# Side-chain swaps in a minibinder against hemerythrin

A glutamine juts from a helix of the target, hemerythrin from Pseudomonadota, with a tyrosine beside it and a glutamate one turn along. A 77-residue minibinder was modelled against this patch, and a script tried swaps on it, always working from the best design so far. Every gain, loss and unchanged result described here was a computed estimate rather than a measurement, as was every structure.

Target sequence: MSDSQSSAIPEIDIRNLVPVQRHAKIFEMVGSLKPGGAFVFINDHDPKPLHYQLEAEHPKQFSWTYLESGPHAWKIRIGKPAQ

Starting binder: NNKSERRERILKKYEKRIRKKLEERLGGIVSPETIQDMFDLLAFRVREKIEEGDDEDLEKKLERFVDATIKIYLKNQ

Predicted structure:
């Protein structure tokens, strides 16, 4: 298979951002998701409150998948189902 | 300006409410560090909602938002 290219799923590392910037970036990316779209972020701890907040504001609208669960990095994929 | 002062007053009011409700409902169930993370996130979302619109229904919307969010936090414990 040729390297036609990156899978096109954006990946952002937020570990060097302070908490308010992490929240702002994640909610910006969530608001920009189109049906069928996804992004991945990398955090330095399990972002459980962010998961719960997403569920509270957007019940059943997004998927949350742990791609990596520590101990050094937590990598989470947030996806929006295709219509 | 007057809008900026009103927004900050509303934000401070809801930061107090959020802190109080998190401690009452989740204190002793989750760690203080988790309480702080929950507070930081929820206060951030409240600030954004205040900045998006400051109409006469804002505080009713904020109260519903905070209560619903904390119910979800508790449900997922």
């Amino acid at each position: 298979m040729s390297d036609s290219q990156s899978s096109a799923i954006p990946e952002i590392d937020i570990r060097n951002l302070v908490p308010v910037q992490r929240h702002a970036k994640i909610f910006e990316m969530v608001g920009s998701l189109k049906p069928g779209g996804a992004f991945v972020f990398i955090n330095d701890h399990d972002p459980k409150p962010l998961h719960y907040q997403l569920e509270a504001e957007h019940p059943k609208q997004f998927s949350w998948t742990y791609l990596e669960s520590g101990p050094h990095a937590w990598k989470i994929r947030i996806g929006k189902p295709a219509q | 300006n007057n809008k900026s002062e009103r927004r900050e007053r509303i934000l401070k009011k809801y930061e107090k409410r959020i802190r109080k409700k998190l401690e009452e409902r989740l204190g002793g169930i989750v760690s203080p560090e988790t309480i702080q993370d929950m507070f930081d996130l929820l206060a951030f979302r409240v600030r954004e909602k205040i900045e998006e619109g400051d109409d006469e229904d804002l505080e009713k919307k904020l109260e519903r938002f905070v209560d619903a969010t904390i119910k979800i936090y508790l449900k997922n414990q």

In the starting model, the binder's second and third helices lay across that glutamine, Q53. Helix 2 reached the target's V20, H23, A24, F27, P49, L50 and E57 as well, while helix 3 also met Y52, A56 and E57.

## D40P and L42I

The first variant made two swaps in binder helix 2, where D40 grazed the target's H23 and L42 grazed its Q53. Together they were expected to hurt.

P40 had no lasting target contact, and I42 still only brushed Q53. Elsewhere, binder M38 lost its packing against target P49, as did binder I72 against Y52. Proline cannot donate a backbone hydrogen bond and may have distorted the helix, although neither swap was tested alone.

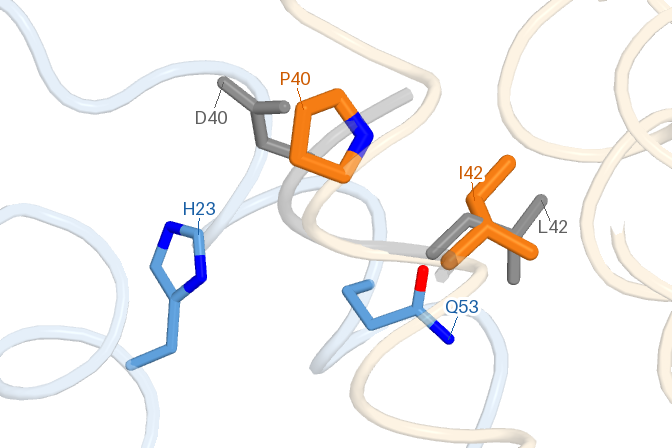
D40P and L42I near target H23 and Q53, with old side chains in gray, new ones in orange and target residues in blue. Throughout, dashed lines are the polar contacts of just the one model drawn; some don't hold up in repeat predictions, and the text doesn't count them.

## Y73M

On binder helix 3, methionine replaced Y73, which rested against the target's Y52 and hydrogen-bonded to Q53. The swap was expected to hurt badly.

The binder could no longer be placed on the target with confidence. Methionine has neither a ring nor a hydroxyl, and the starting design may have depended on one or both.

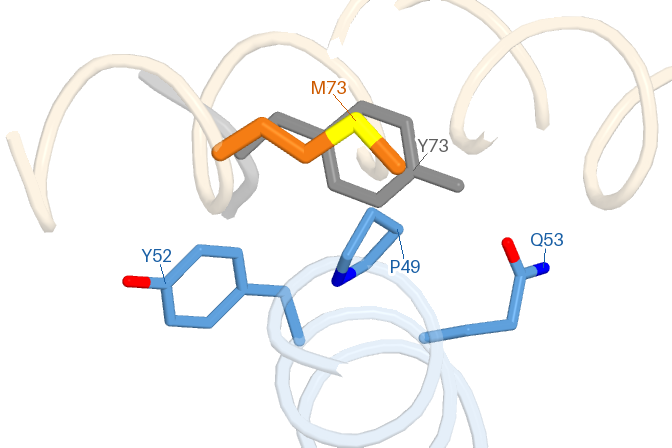
Y73M beside the target's P49, Y52 and Q53.

## L41V and R45S

Binder L41 nestled among the target's H23, P49, L50 and Q53. One turn along helix 2, R45 lay against target F27 and Q53 and formed a salt bridge with E57. Changing them to valine and serine was expected to hurt a great deal.

No reliable binding arrangement emerged. Both replacements are shorter and probably fell short of the surfaces the originals covered, but the blame could not be divided between them.

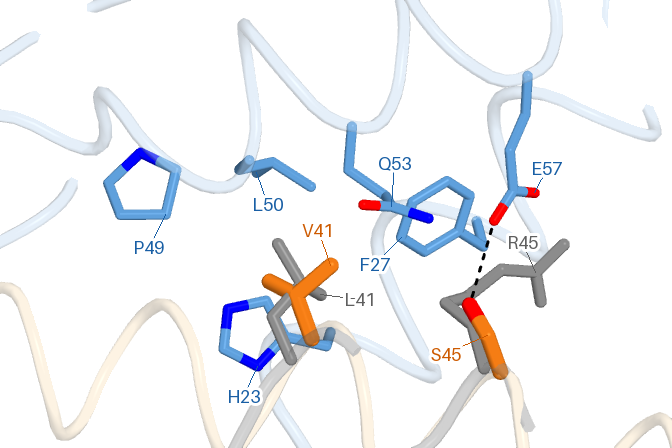
L41V and R45S with target H23, F27, P49, L50, Q53 and E57.

## D40Q, L41S and R45Y

This variant changed three positions on binder helix 2: D40 at the edge of target H23, L41 between H23 and the P49 helix, and R45, the partner of target E57. These swaps were expected to do severe harm.

The model gave no trustworthy placement. Serine offers little nonpolar surface and tyrosine lacks arginine's positive charge, so lost packing and a lost salt bridge were both plausible causes. The starting design remained the best so far.

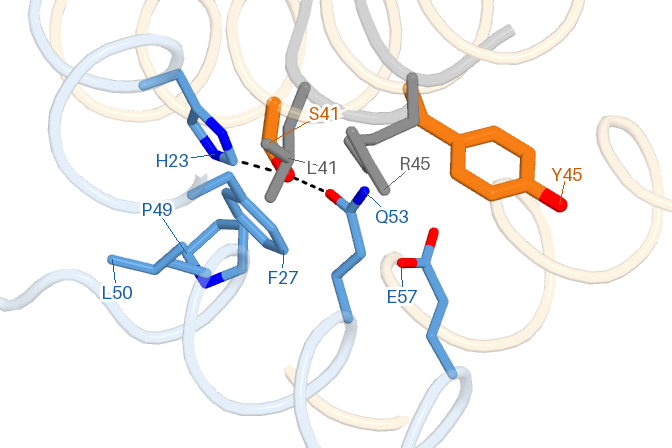
L41S and R45Y among the target's H23, F27, P49, L50, Q53 and E57.

## Y14M

Binder Y14 sat in helix 1 and had no consistent contact with the target. A methionine there was expected to help, and the variant became the best design so far.

M14 did not engage the target either, so the contacts did not explain the gain. An effect on how the binder's own helices fit together was one possibility.

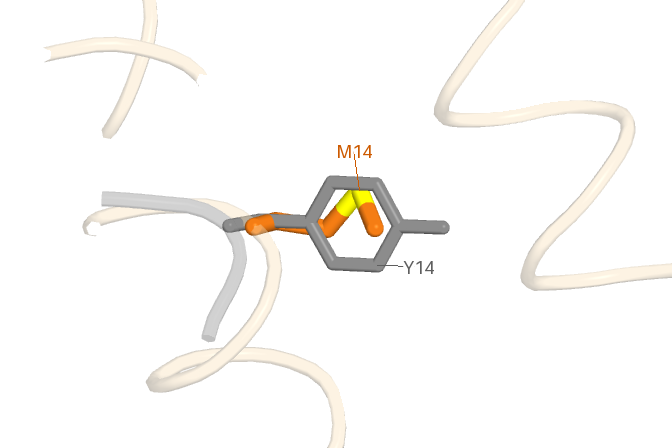
Y14M, with no target residue near enough to draw.

## F65K

With M14 in place, lysine replaced F65, a helix 3 residue whose ring leaned on the target's E57. This was expected to hurt, and F65 stayed.

K65 only skimmed target A56 and E57, forming no salt bridge despite the opposite charge nearby. Binder D37 gained a hydrogen bond to target H45, and binder T69 gained packing and a hydrogen bond with Q53. Meanwhile, the hydrogen bond from binder Y73 to Q53 disappeared, along with the backbone hydrogen bond between binder N76 and target Y52. The phenyl ring may have helped seat helix 3 in a way that flexible lysine could not.

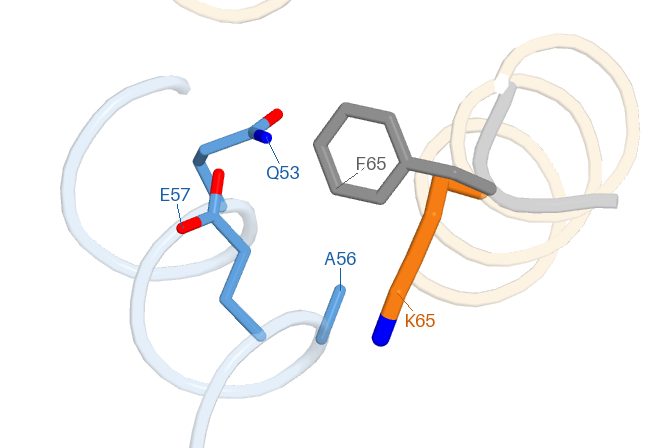
F65K alongside target Q53, A56 and E57.

## F44I

On binder helix 2, F44 covered the target's V20, H23 and A24. Swapping it for isoleucine was expected to hurt sharply.

The predicted complex was too uncertain to read contacts from. Both side chains are hydrophobic, which suggested that shape mattered: a broad ring can span a helix surface that a shorter, branched group cannot.

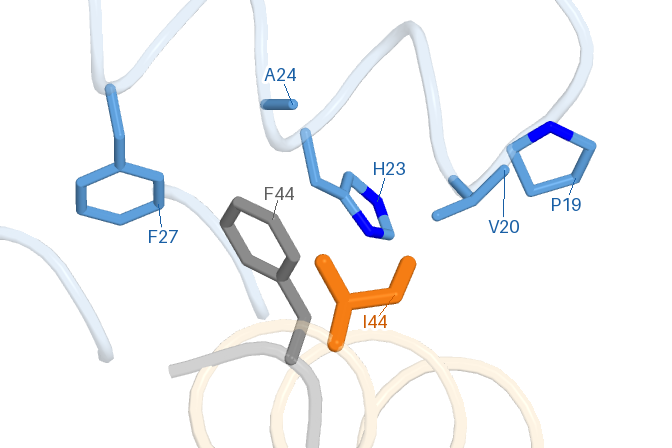
F44I facing the target's P19, V20, H23, A24 and F27.

## F44Y and Y73M

Here binder F44, over target V20, H23 and A24, gained a hydroxyl, while binder Y73, which touched Y52 and hydrogen-bonded to Q53, became methionine. The expected harm was large.

Y44 held on to H23 and A24 but lost V20. M73 kept the packing against Y52 without the bond to Q53. Either loss could have contributed, and this variant alone could not separate them.

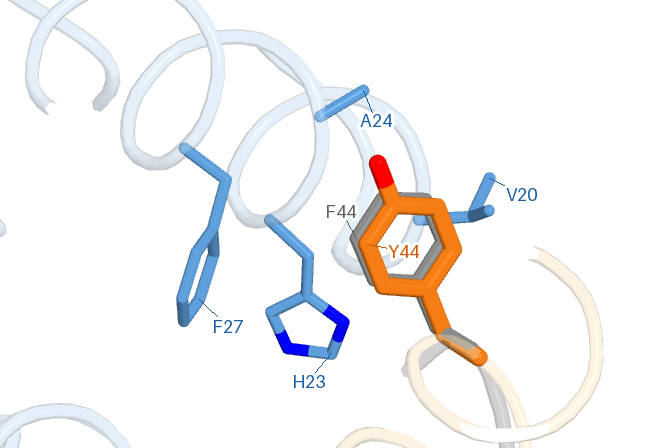
F44Y with target V20, H23, A24 and F27.

## Y73M alongside M14

Next, Y73M was made by itself on the design carrying M14, replacing the binder tyrosine that met target Y52 and Q53. It was expected to hurt and was not kept.

M73 lay against Y52 but made no hydrogen bond to Q53, a likely reason for the decline. The setback was smaller than with F44Y included, suggesting that the hydroxyl at position 44 had carried a cost of its own.

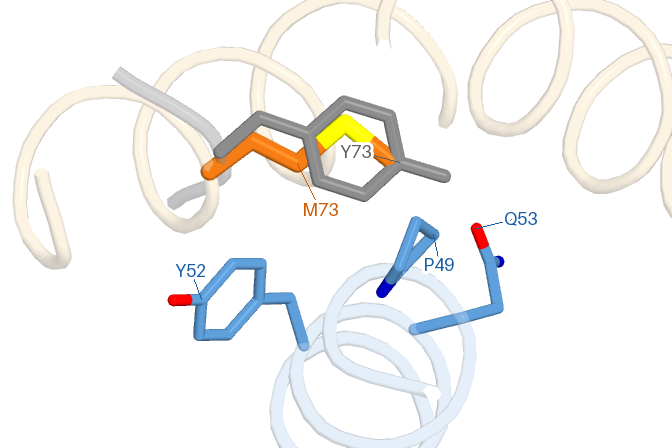
Y73M in close-up with target P49, Y52 and Q53.

## D37H, L41E and Y73I

These swaps spanned both interface helices. Binder D37 lightly touched the target's H45 and P49, L41 sat among its H23, P49, L50 and Q53, and Y73 engaged its Y52 and Q53. The combination was expected to hurt heavily.

The binder found no dependable position. Burying a charged glutamate beside proline and leucine would probably be costly, and isoleucine cannot replace tyrosine's hydrogen bond, but the individual effects were unresolved.

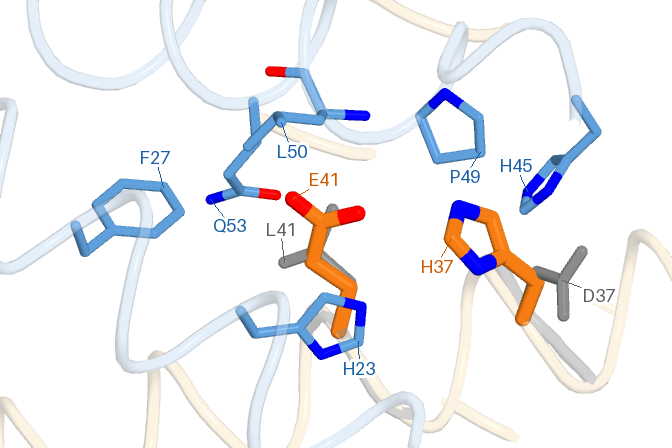
L41E and D37H, with the variant laid onto the earlier design's pose, near target H23, F27, H45, P49, L50 and Q53.

## I29L, I72V and L74V

Of these three binder positions, only I72 on helix 3 had a steady target contact, at this stage with A56. I29 lay in a loop and L74 in helix 3. The trio was expected to help, and all three swaps joined M14 in the best design so far.

V72 rested against both Y52 and A56 of the target, while L29 and V74 stayed out of the interface. A smaller side chain at 72 may have let the helix settle more comfortably, though the other swaps could also have supplied the gain.

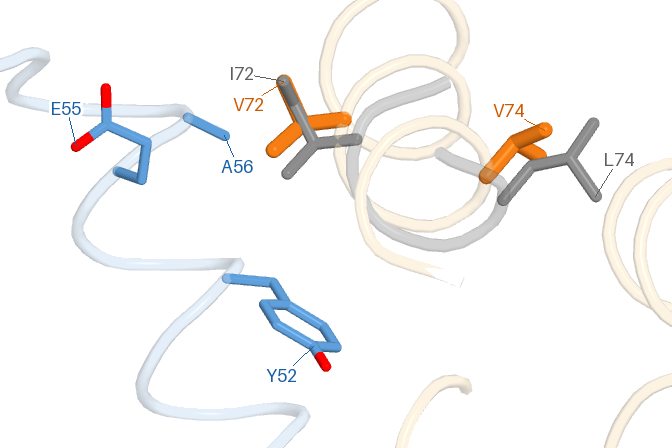
I72V and L74V with the target's Y52, E55 and A56.

## Y73M alongside V72 and V74

In the updated binder, Y73 had new neighbours but still leaned on target Y52 and hydrogen-bonded to Q53. Methionine in this setting was expected to hurt, so the tyrosine stayed.

M73 made only glancing contact with Y52 and Q53. The same swap had now fared poorly in three backgrounds, pointing to a preference for tyrosine's own chemistry.

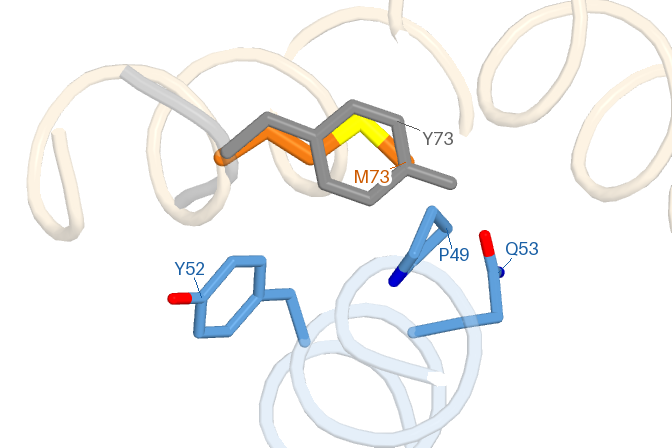
Y73M shown against target P49, Y52 and Q53.

## K49N

In the best design so far, K49 on binder helix 2 formed a salt bridge with the target's E57. Asparagine there was expected to make little difference, and it was not carried forward.

N49 had no regular target contact, so the bridge appeared dispensable. Exposed charge pairs often contribute little because water competes for both partners, and binder R45 may already have satisfied E57.

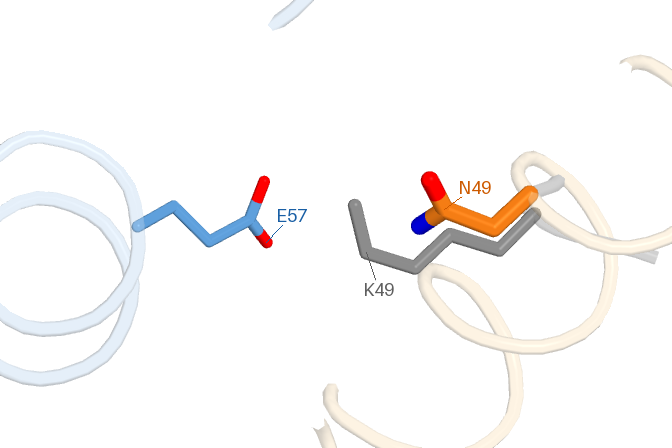
K49N next to the target's E57.

## S31D and T69S

Binder S31 sat in a loop without a steady target partner, while T69 on helix 3 pressed against target A56. Changing them to aspartate and serine was expected to help, and both swaps entered the best design so far.

S69 traded the A56 contact for a hydrogen bond to target Q53. Binder M38 also gained packing against Y52, and Y73 against Q53. Removing threonine's methyl group may have allowed a closer fit. D31 made no lasting target contact, but its share of the benefit was unknown.

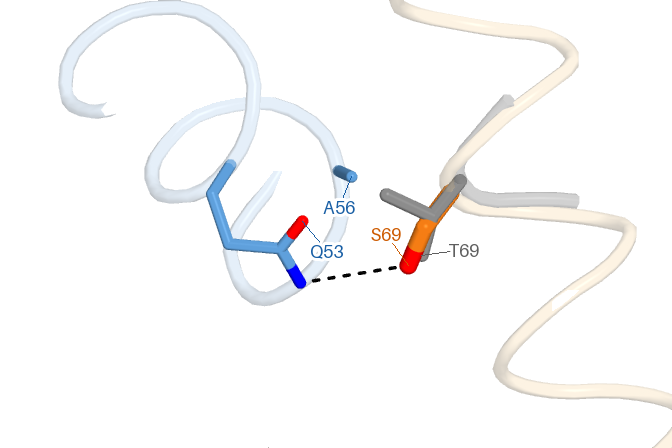
T69S beside target Q53 and A56.

## E56P

The binder's E56, a loop residue with no persistent target contact, was swapped for proline. This was expected neither to help nor to hurt appreciably, and E56 was retained.

P56 likewise stayed clear of the interface. Loops often accommodate proline more readily than helices do, which may be why it was tolerated.

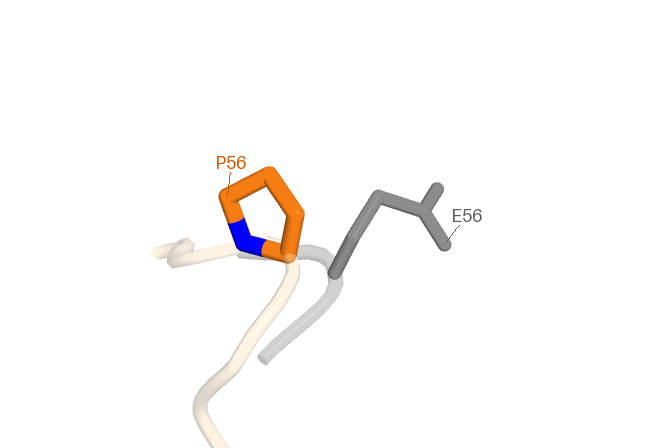
The binder's E56P swap, with no target residue close enough to show.

## Y73N

By now, binder Y73 lay against both Y52 and Q53 of the target and hydrogen-bonded to the latter. Replacing it with asparagine was expected to hurt.

N73 merely brushed target P49, Y52 and Q53, and binder M38 lost its hold on Y52. Asparagine can form hydrogen bonds, but it apparently lacked the reach and surface to stand in for tyrosine.

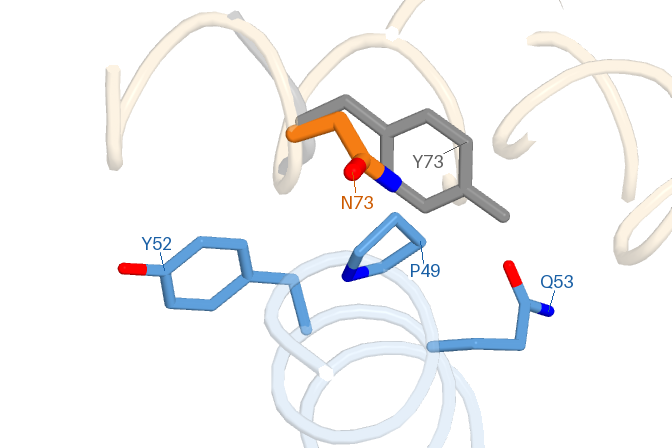
Y73N near the target's P49, Y52 and Q53.

## The design with Y14M, I29L, S31D, T69S, I72V and L74V

The best design overall: NNKSERRERILKKMEKRIRKKLEERLGGLVDPETIQDMFDLLAFRVREKIEEGDDEDLEKKLERFVDASIKVYVKNQ

Together, these six swaps were expected to help greatly relative to the start, and the interface was predicted with confidence. Only S69 and V72 among them contacted the target steadily, so direct contacts may account for just part of the improvement.

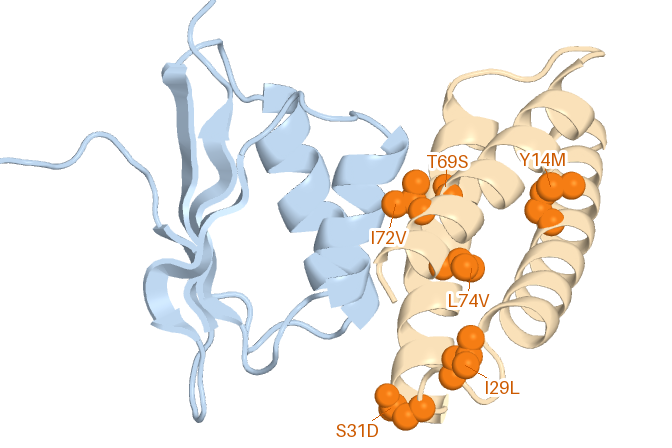
The whole final complex, with the target in pale blue, the binder in pale orange and side chains that differ from the start as orange spheres.

## What this target wants from a binder

On binder helix 2, the predictions favored phenylalanine at 44, lying over target H23 and A24. They also favored keeping leucine at 41 among H23, P49, L50 and Q53, and arginine at 45 to cover F27 and Q53 and pair with E57, although those two were only changed alongside other residues. Binder M38 added nonpolar contact with target P49 and Y52.

On helix 3, they favored tyrosine at 73, combining a ring against target Y52 with a hydrogen bond to Q53, and phenylalanine over lysine at 65. Small side chains at 69 and 72 belonged to favorable combinations, with serine bonding to Q53 and valine fitting against target Y52, E55 and A56. Binder N76 also rested on Y52.

The predictions argued against isoleucine or, probably, tyrosine at 44, and against methionine or asparagine at 73. With less certainty about each swap, they also discouraged proline at 40, a smaller or charged residue at 41, and giving up the long, positive side chain at 45.